# Mutating a minibinder against a bacterial rhodanese domain

A cysteine, followed by glutamine, arginine and glycine, sits in a loop at the site studied here. The target is a bacterial rhodanese domain-containing protein, and its partner is a helical minibinder of 76 residues. All structures are predictions, and every effect on binding is computed from them rather than measured.

Target sequence: MDVKRYSPEETKALLDSAQGYVYLDVRTVEEFEAGHVPGAKNIPLMERGLLGMAANPHFVDVVQKNFAKDAKLVCGCQRGVRSLKAAQMLLAAGFANVTDMRGGFGGETDHCGCIVAPGWATSGLPVAIDSPPTDHYSSLKSSQAV

Starting binder sequence: SEEDAAAFFDDYVSPGAQRRVEARLARMNPAEREAYLRAFAKELLSVLFPTKGPEFERRVDDMVAVLRKKFAAFFQ

Backbone model:
Amino acid sequence: MDVKRYSPEETKALLDSAQGYVYLDVRTVEEFEAGHVPGAKNIPLMERGLLGMAANPHFVDVVQKNFAKDAKLVCGCQRGVRSLKAAQMLLAAGFANVTDMRGGFGGETDHCGCIVAPGWATSGLPVAIDSPPTDHYSSLKSSQAV
Amino acid sequence: SEEDAAAFFDDYVSPGAQRRVEARLARMNPAEREAYLRAFAKELLSVLFPTKGPEFERRVDDMVAVLRKKFAAFFQ
Repeated sequence: MDVKRYSPEETKALLDSAQGYVYLDVRTVEEFEAGHVPGAKNIPLMERGLLGMAANPHFVDVVQKNFAKDAKLVCGCQRGVRSLKAAQMLLAAGFANVTDMRGGFGGETDHCGCIVAPGWATSGLPVAIDSPPTDHYSSLKSSQAV
Repeated sequence: SEEDAAAFFDDYVSPGAQRRVEARLARMNPAEREAYLRAFAKELLSVLFPTKGPEFERRVDDMVAVLRKKFAAFFQ
């Protein structure tokens, strides 16, 4: 399943365009809290688990609770691997306007650790540490209860 | 491939998660370490790939090889 991918600069332009694009940060809560794309909403694809990390079995359900199927979503993770898969999962679940930021927050690397696509932070784009509670996974996972 | 598995590891397993894995490995005997690494590999891959068939097992083998290298201090 082909996912449209944007550079960090293209993603910033989309987010700034007032066209309703939302950046969906699929990194862990810890990664999000350490610094994220301003305005991003965090719904992790992977979370802490019994073995150290685990798949988030609620990923698609939580996205469905918070976003209409026609929402304009740009997925992002640390290097672009998790978010590309997350975008494919959301397209398969019926989301019509899901894209991915290539390079993620920190840049896509090859087997030698060399950057092959720039990341959001490594491109010098704005980074937020603080955000409204409504952008955090703790709120997003509970959205129906509100 | 091991190259694909290494890319997954670098994206999926944060330094904090690596420390948690190391702490668990430190408490285990060699047989427990081997079993743990394979279970961890399966957990990482299960979110991304169908878990039935030889393709999944091949991906698990590749990931275990990467994990043994990343945590080499715990495997001779």

Each step makes one mutation in the binder, working from the best design so far and being compared with it.

1. What does D4E, in helix 1, do to complex formation? Complex formation is predicted to be favoured. The starting binder cannot be placed reliably on the target, whereas this variant can. Glutamate keeps the negative charge on a longer side chain and generally suits helices better than aspartate, but E4 makes no consistent contact with the target, so contacts do not explain the gain. D4E is carried forward.

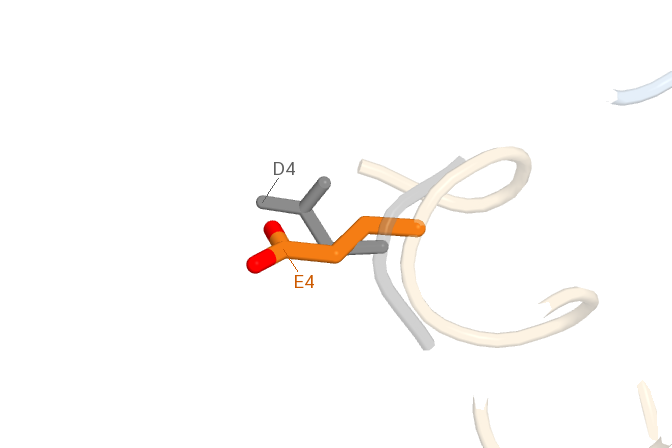
D4E, with no target residue near enough to draw; close-ups show the old side chain in gray, the new one in orange and target residues in blue. Here and below, any dashes link polar atoms that lie close in one sampled model; a bond that most other predictions lack is treated as absent in the text.

2. Suppose we introduce F40Y in helix 3: what happens to binding? Predicted binding decreases sharply. F40 rests against the target's L51 and M53, two hydrophobic loop residues, and with tyrosine the binder has no dependable placement. The added hydroxyl is probably costly to bury in such nonpolar surroundings. F40 stays.

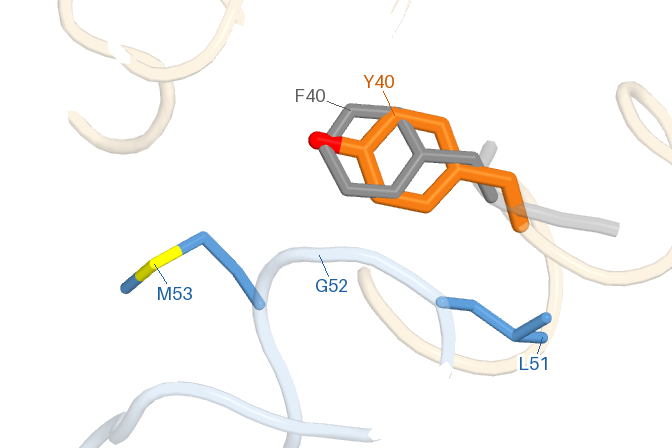
F40Y beside target residues L51, G52 and M53.

3. If the binder carried R19Y in helix 2, would it bind more strongly? No, it is expected to bind more weakly. R19 has no regular partner on the target, yet replacing its charge with an aromatic ring leaves the complex uncertain. The contacts offer no reason, and arginine is kept.

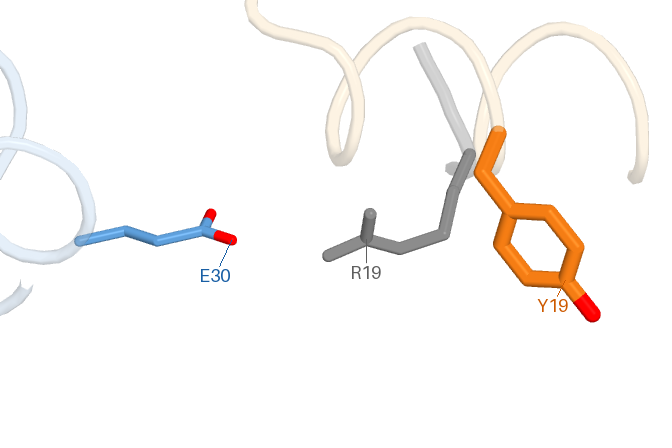
R19Y with target residue E30.

4. True or false: F40S would cost the binder some of its predicted binding? True, and the loss is large. Serine is small and polar, so it presumably cannot cover the target's L51 and M53 as the phenyl ring does. No reliable complex emerges, and the mutation is dropped.

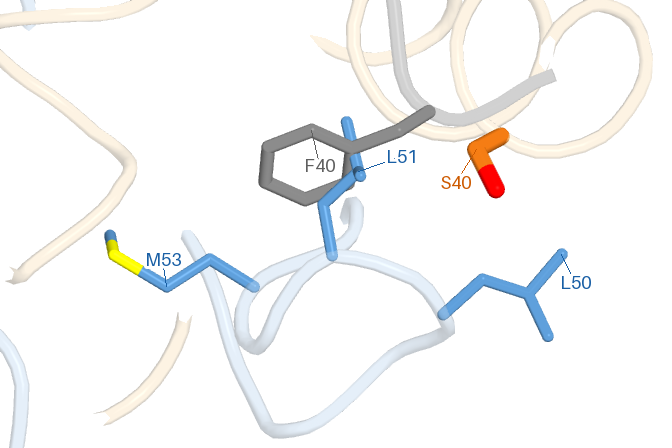
F40S with target residues L50, L51 and M53.

5. How does A17F, in helix 2, affect complex formation? It is predicted to be strongly disfavoured. A17 sets its methyl group against the target's M53, while the phenylalanine variant finds no settled position. Both side chains are hydrophobic, which suggests that the ring simply lacks room. A17 remains.

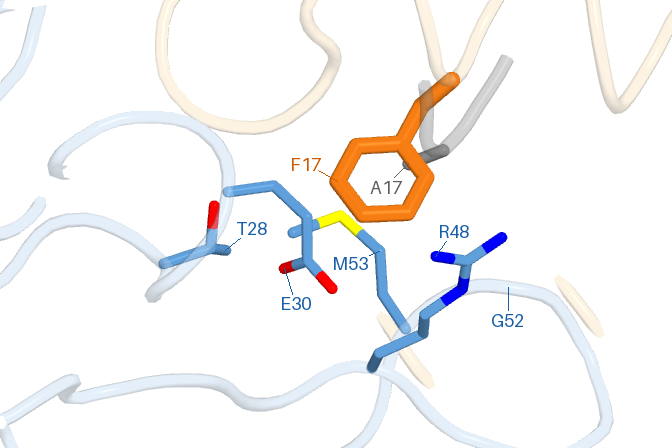
A17F among target residues T28, E30, R48, G52 and M53.

6. What happens to binding if we introduce Y12I in helix 1? Predicted binding increases greatly. Y12 lies against the target's M46, V81 and R82. Isoleucine keeps M46 and R82 and trades V81 for M53, while the binder's L48 now reaches V81. A smaller, wholly nonpolar side chain may fit better beside the methionines and let neighbouring residues settle in. The best design so far becomes D4E+Y12I.

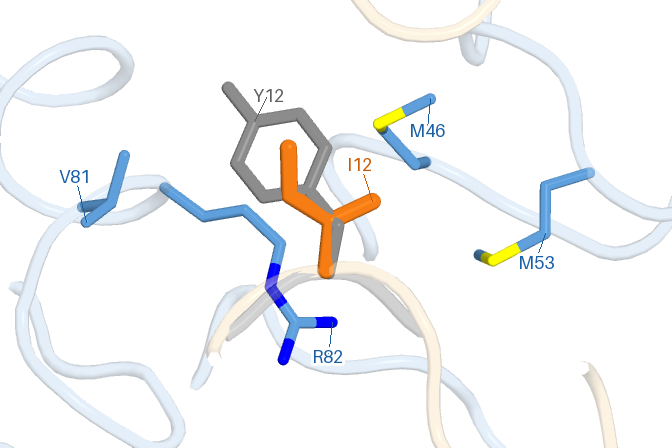
Y12I with target residues M46, M53, V81 and R82.

7. Would R20H, in helix 2, make binding stronger? No, in the model it becomes much weaker. R20 lies along the target's R48 despite their like charges, and histidine holds no lasting contact. The binder's E3 and S14 also lose touch with the target's H111 and E31 respectively, and the binder's D11 loses a hydrogen bond to the target backbone at Q78. Arginine's reach seems to outweigh any repulsion, and R20 stays.

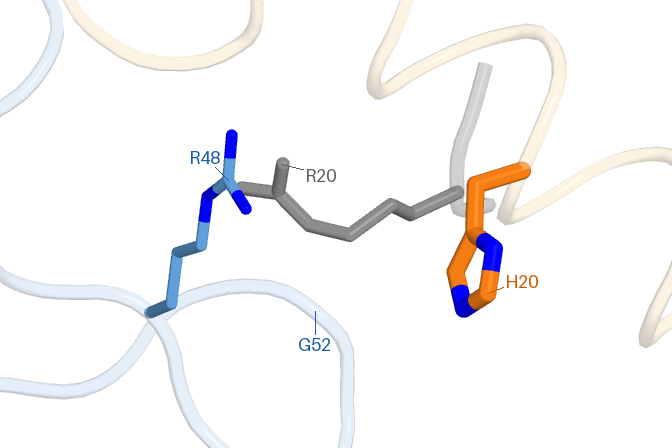
R20H beside target residues R48 and G52.

8. True or false: F40D would take away some binding? True, a great deal is predicted to be lost. In the current design F40 contacts the target's L51, and with aspartate the binder cannot be docked with confidence. A carboxylate would probably have to shed water here without finding a polar partner. F40 is retained.

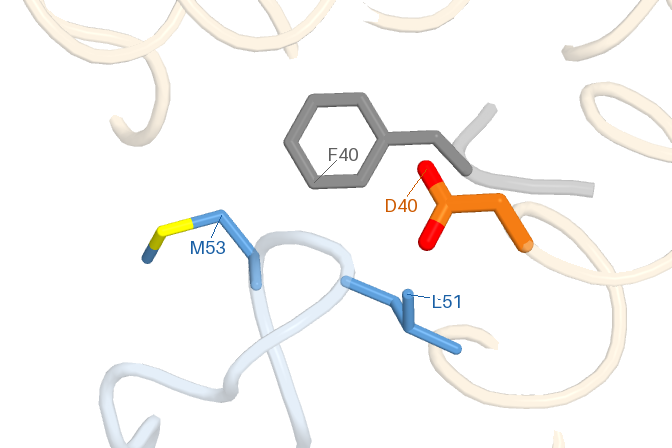
F40D with target residues L51 and M53.

9. What is the effect of A39G, in helix 3, on complex formation? The prediction is strongly unfavourable. A39 only grazes the target's L51, yet without its methyl group the complex is poorly defined. So light a contact hardly explains the loss, and glycine's tendency to loosen helices may matter more. The mutation is set aside.

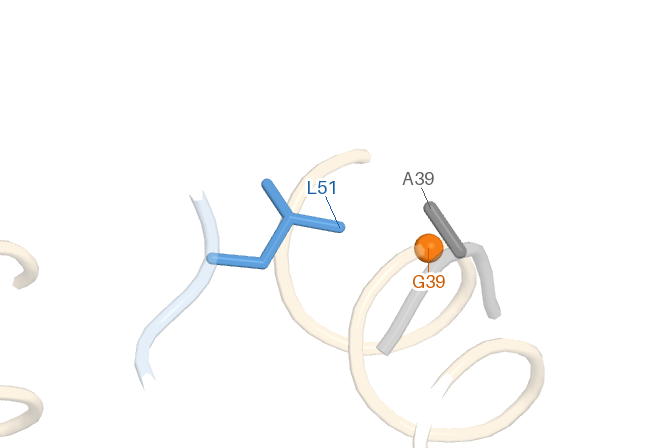
A39G beside target residue L51.

10. If we introduce A39W, what happens to binding? Computed binding falls steeply. Alanine's light touch on the target's L51 gives way to a model with no trustworthy arrangement of the two proteins. The large, rigid indole ring may be too much for this spot. A39 stays.

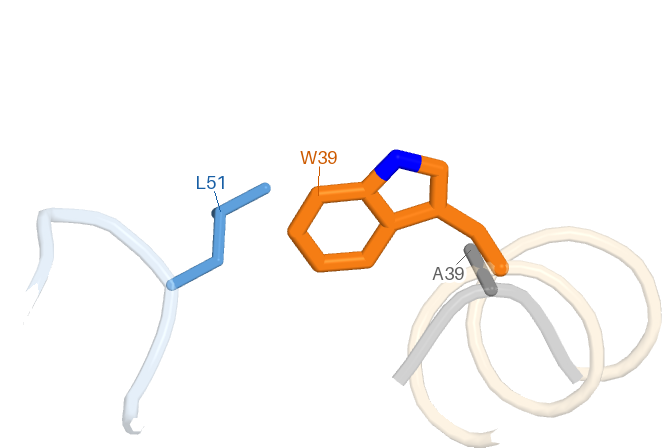
A39W beside target residue L51.

11. If the binder carried E3G, early in helix 1, would binding get stronger? Yes, it is predicted to get much stronger. E3 leans on the target's H111, which glycine merely brushes, and the binder's D11 gives up its hydrogen bond to the target backbone at Q78. These reduced contacts do not explain the improvement, though extra flexibility near the chain's end might help the binder seat itself. The best design so far is now E3G+D4E+Y12I.

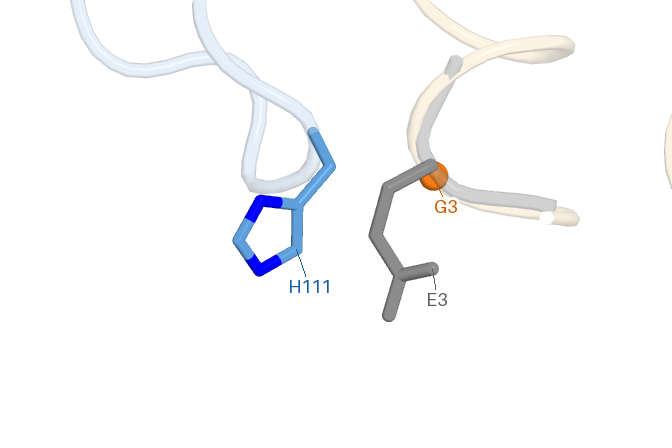
E3G with target residue H111.

12. True or false: D11L, in helix 1, would cost the binder some binding? True, the predicted cost is severe. D11 hydrogen-bonds to the target backbone at R79, G80 and R82 and nestles against R79 and V81. It also engages the target's R82 through a salt bridge and a hydrogen bond from its own backbone. Leucine has a similar branched shape but no carboxylate, which is probably why the variant has no convincing position on the target. D11 is kept.

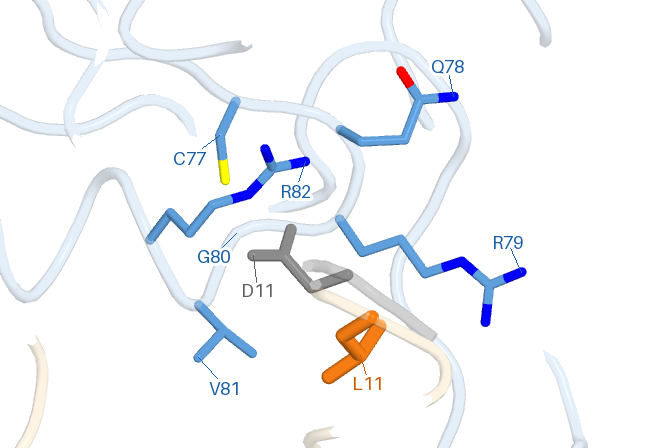
D11L with target residues C77, Q78, R79, G80, V81 and R82.

13. How does F40Y affect complex formation now that E3G and Y12I are present? Complex formation is again predicted to be strongly disfavoured. F40 covers the target's L51 and M53 in this design, and the tyrosine variant cannot be placed reliably. The gains in helix 1 apparently do not offset a hydroxyl on this hydrophobic patch, and phenylalanine stays.

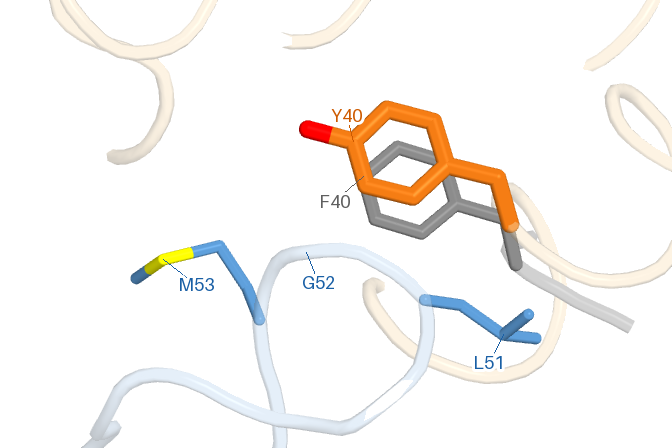
F40Y with target residues L51, G52 and M53.

14. Suppose we introduce I12M: what happens to binding? Predicted binding increases. Methionine keeps isoleucine's contacts with the target's M46 and R82 but not M53, and the binder's R20 loses a hydrogen bond to the target backbone at G52. No new contact accounts for the gain, although a flexible, unbranched chain may fit the remaining partners more comfortably. M12 is carried forward.

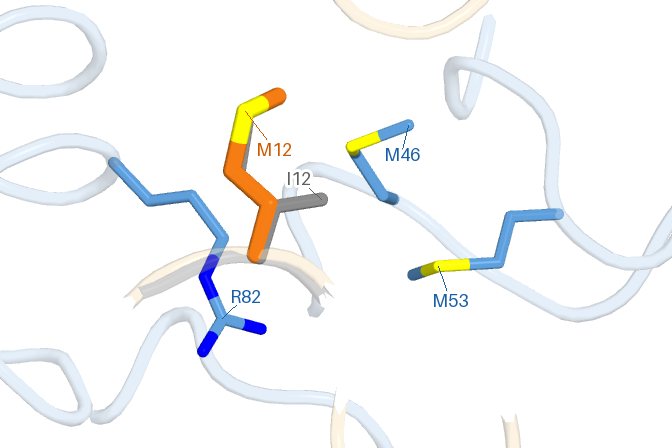
I12M with target residues M46, M53 and R82.

15. Would F8M, in helix 1, strengthen binding? No, modelled binding stays about the same. F8 sits against the target's V81, which methionine only skims. Close packing by this ring therefore seems dispensable, but with nothing gained, F8 remains.

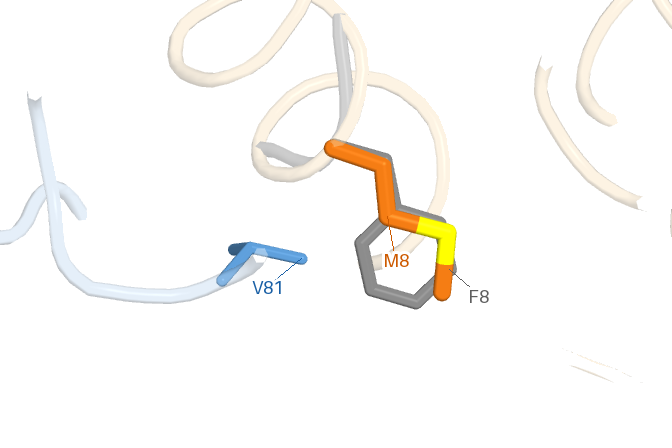
F8M beside target residue V81.

16. True or false: S1N would cost the binder some binding? False, binding is predicted to be retained. S1, in the loop at the binder's N-terminus, makes only glancing contact with the target's H111, and asparagine makes none that persists. The position appears peripheral, and the design is left as it is.

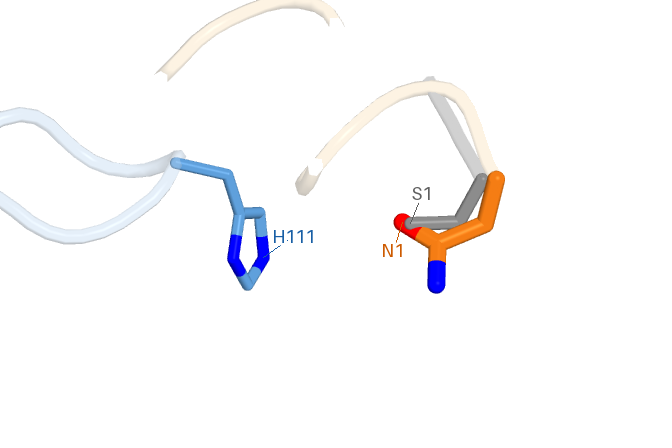
S1N with target residue H111.

17. What does E43M, in helix 3, do to complex formation? It is predicted to leave it essentially unaffected. E43 touches the target's A54 and hydrogen-bonds to the backbone of A55. Methionine forfeits that bond but meets the target's M46, L51, M53 and A54. The binder's V13 also gains contact with the target's M53, and the binder's R20 recovers its hydrogen bond to the target backbone at G52. These additions may only balance the lost polar interaction, so more contacts need not mean a better design. E43 stays.

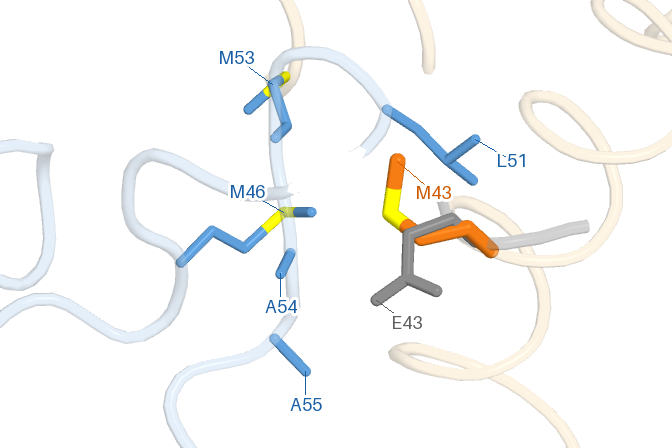
E43M among target residues M46, L51, M53, A54 and A55.

18. What happens to binding if we introduce A39L? Predicted binding stays put. Alanine now rests against the target's L51, as does leucine, and in the variant the binder's E43 reaches L51 too. Set beside glycine and tryptophan, which were tried in an earlier design, this suggests that the position accepts helix-friendly residues of small or moderate size. The mutation is not adopted.

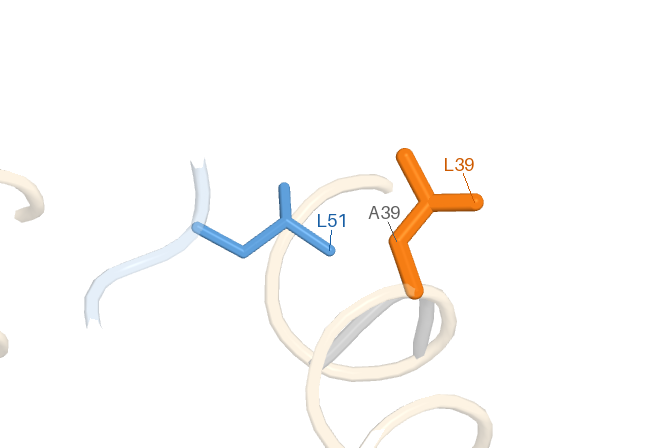
A39L beside target residue L51.

The best design overall is E3G+D4E+Y12M, reached in step 14. It is predicted to bind far better than the start, and its interface is modelled with confidence.

Final binder sequence: SEGEAAAFFDDMVSPGAQRRVEARLARMNPAEREAYLRAFAKELLSVLFPTKGPEFERRVDDMVAVLRKKFAAFFQ

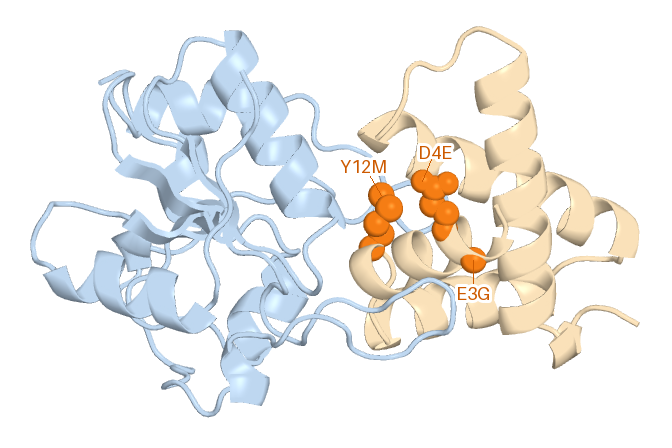
The whole final complex, with the target in pale blue, the binder in pale orange and the side chains that differ from the start as orange spheres.

The predictions favour a binder that combines a polar anchor with well-fitted hydrophobic packing. The anchor is aspartate at binder position 11, facing the target's R79, G80 and R82. Against the target loop that carries M46, R48, L51 and M53, they favour phenylalanine at 40, a small alanine at 17, a long arginine at 20 and a nonaromatic hydrophobic residue at 12, with methionine the best of those tried. The binder's R24, Y36, L44 and V47 also line this loop, and its L48 meets the target's V81 and K85, though none of these five is tested by mutation.

The models also prefer glycine at binder position 3, glutamate at 4 and arginine at 19, for reasons the contacts leave open, while positions 1, 8 and 43 tolerate the replacements tried. They argue against removing the carboxylate at 11, putting a polar or charged group at 40, a large ring at 17, histidine at 20, or either glycine or tryptophan at 39, where alanine and leucine serve about equally well.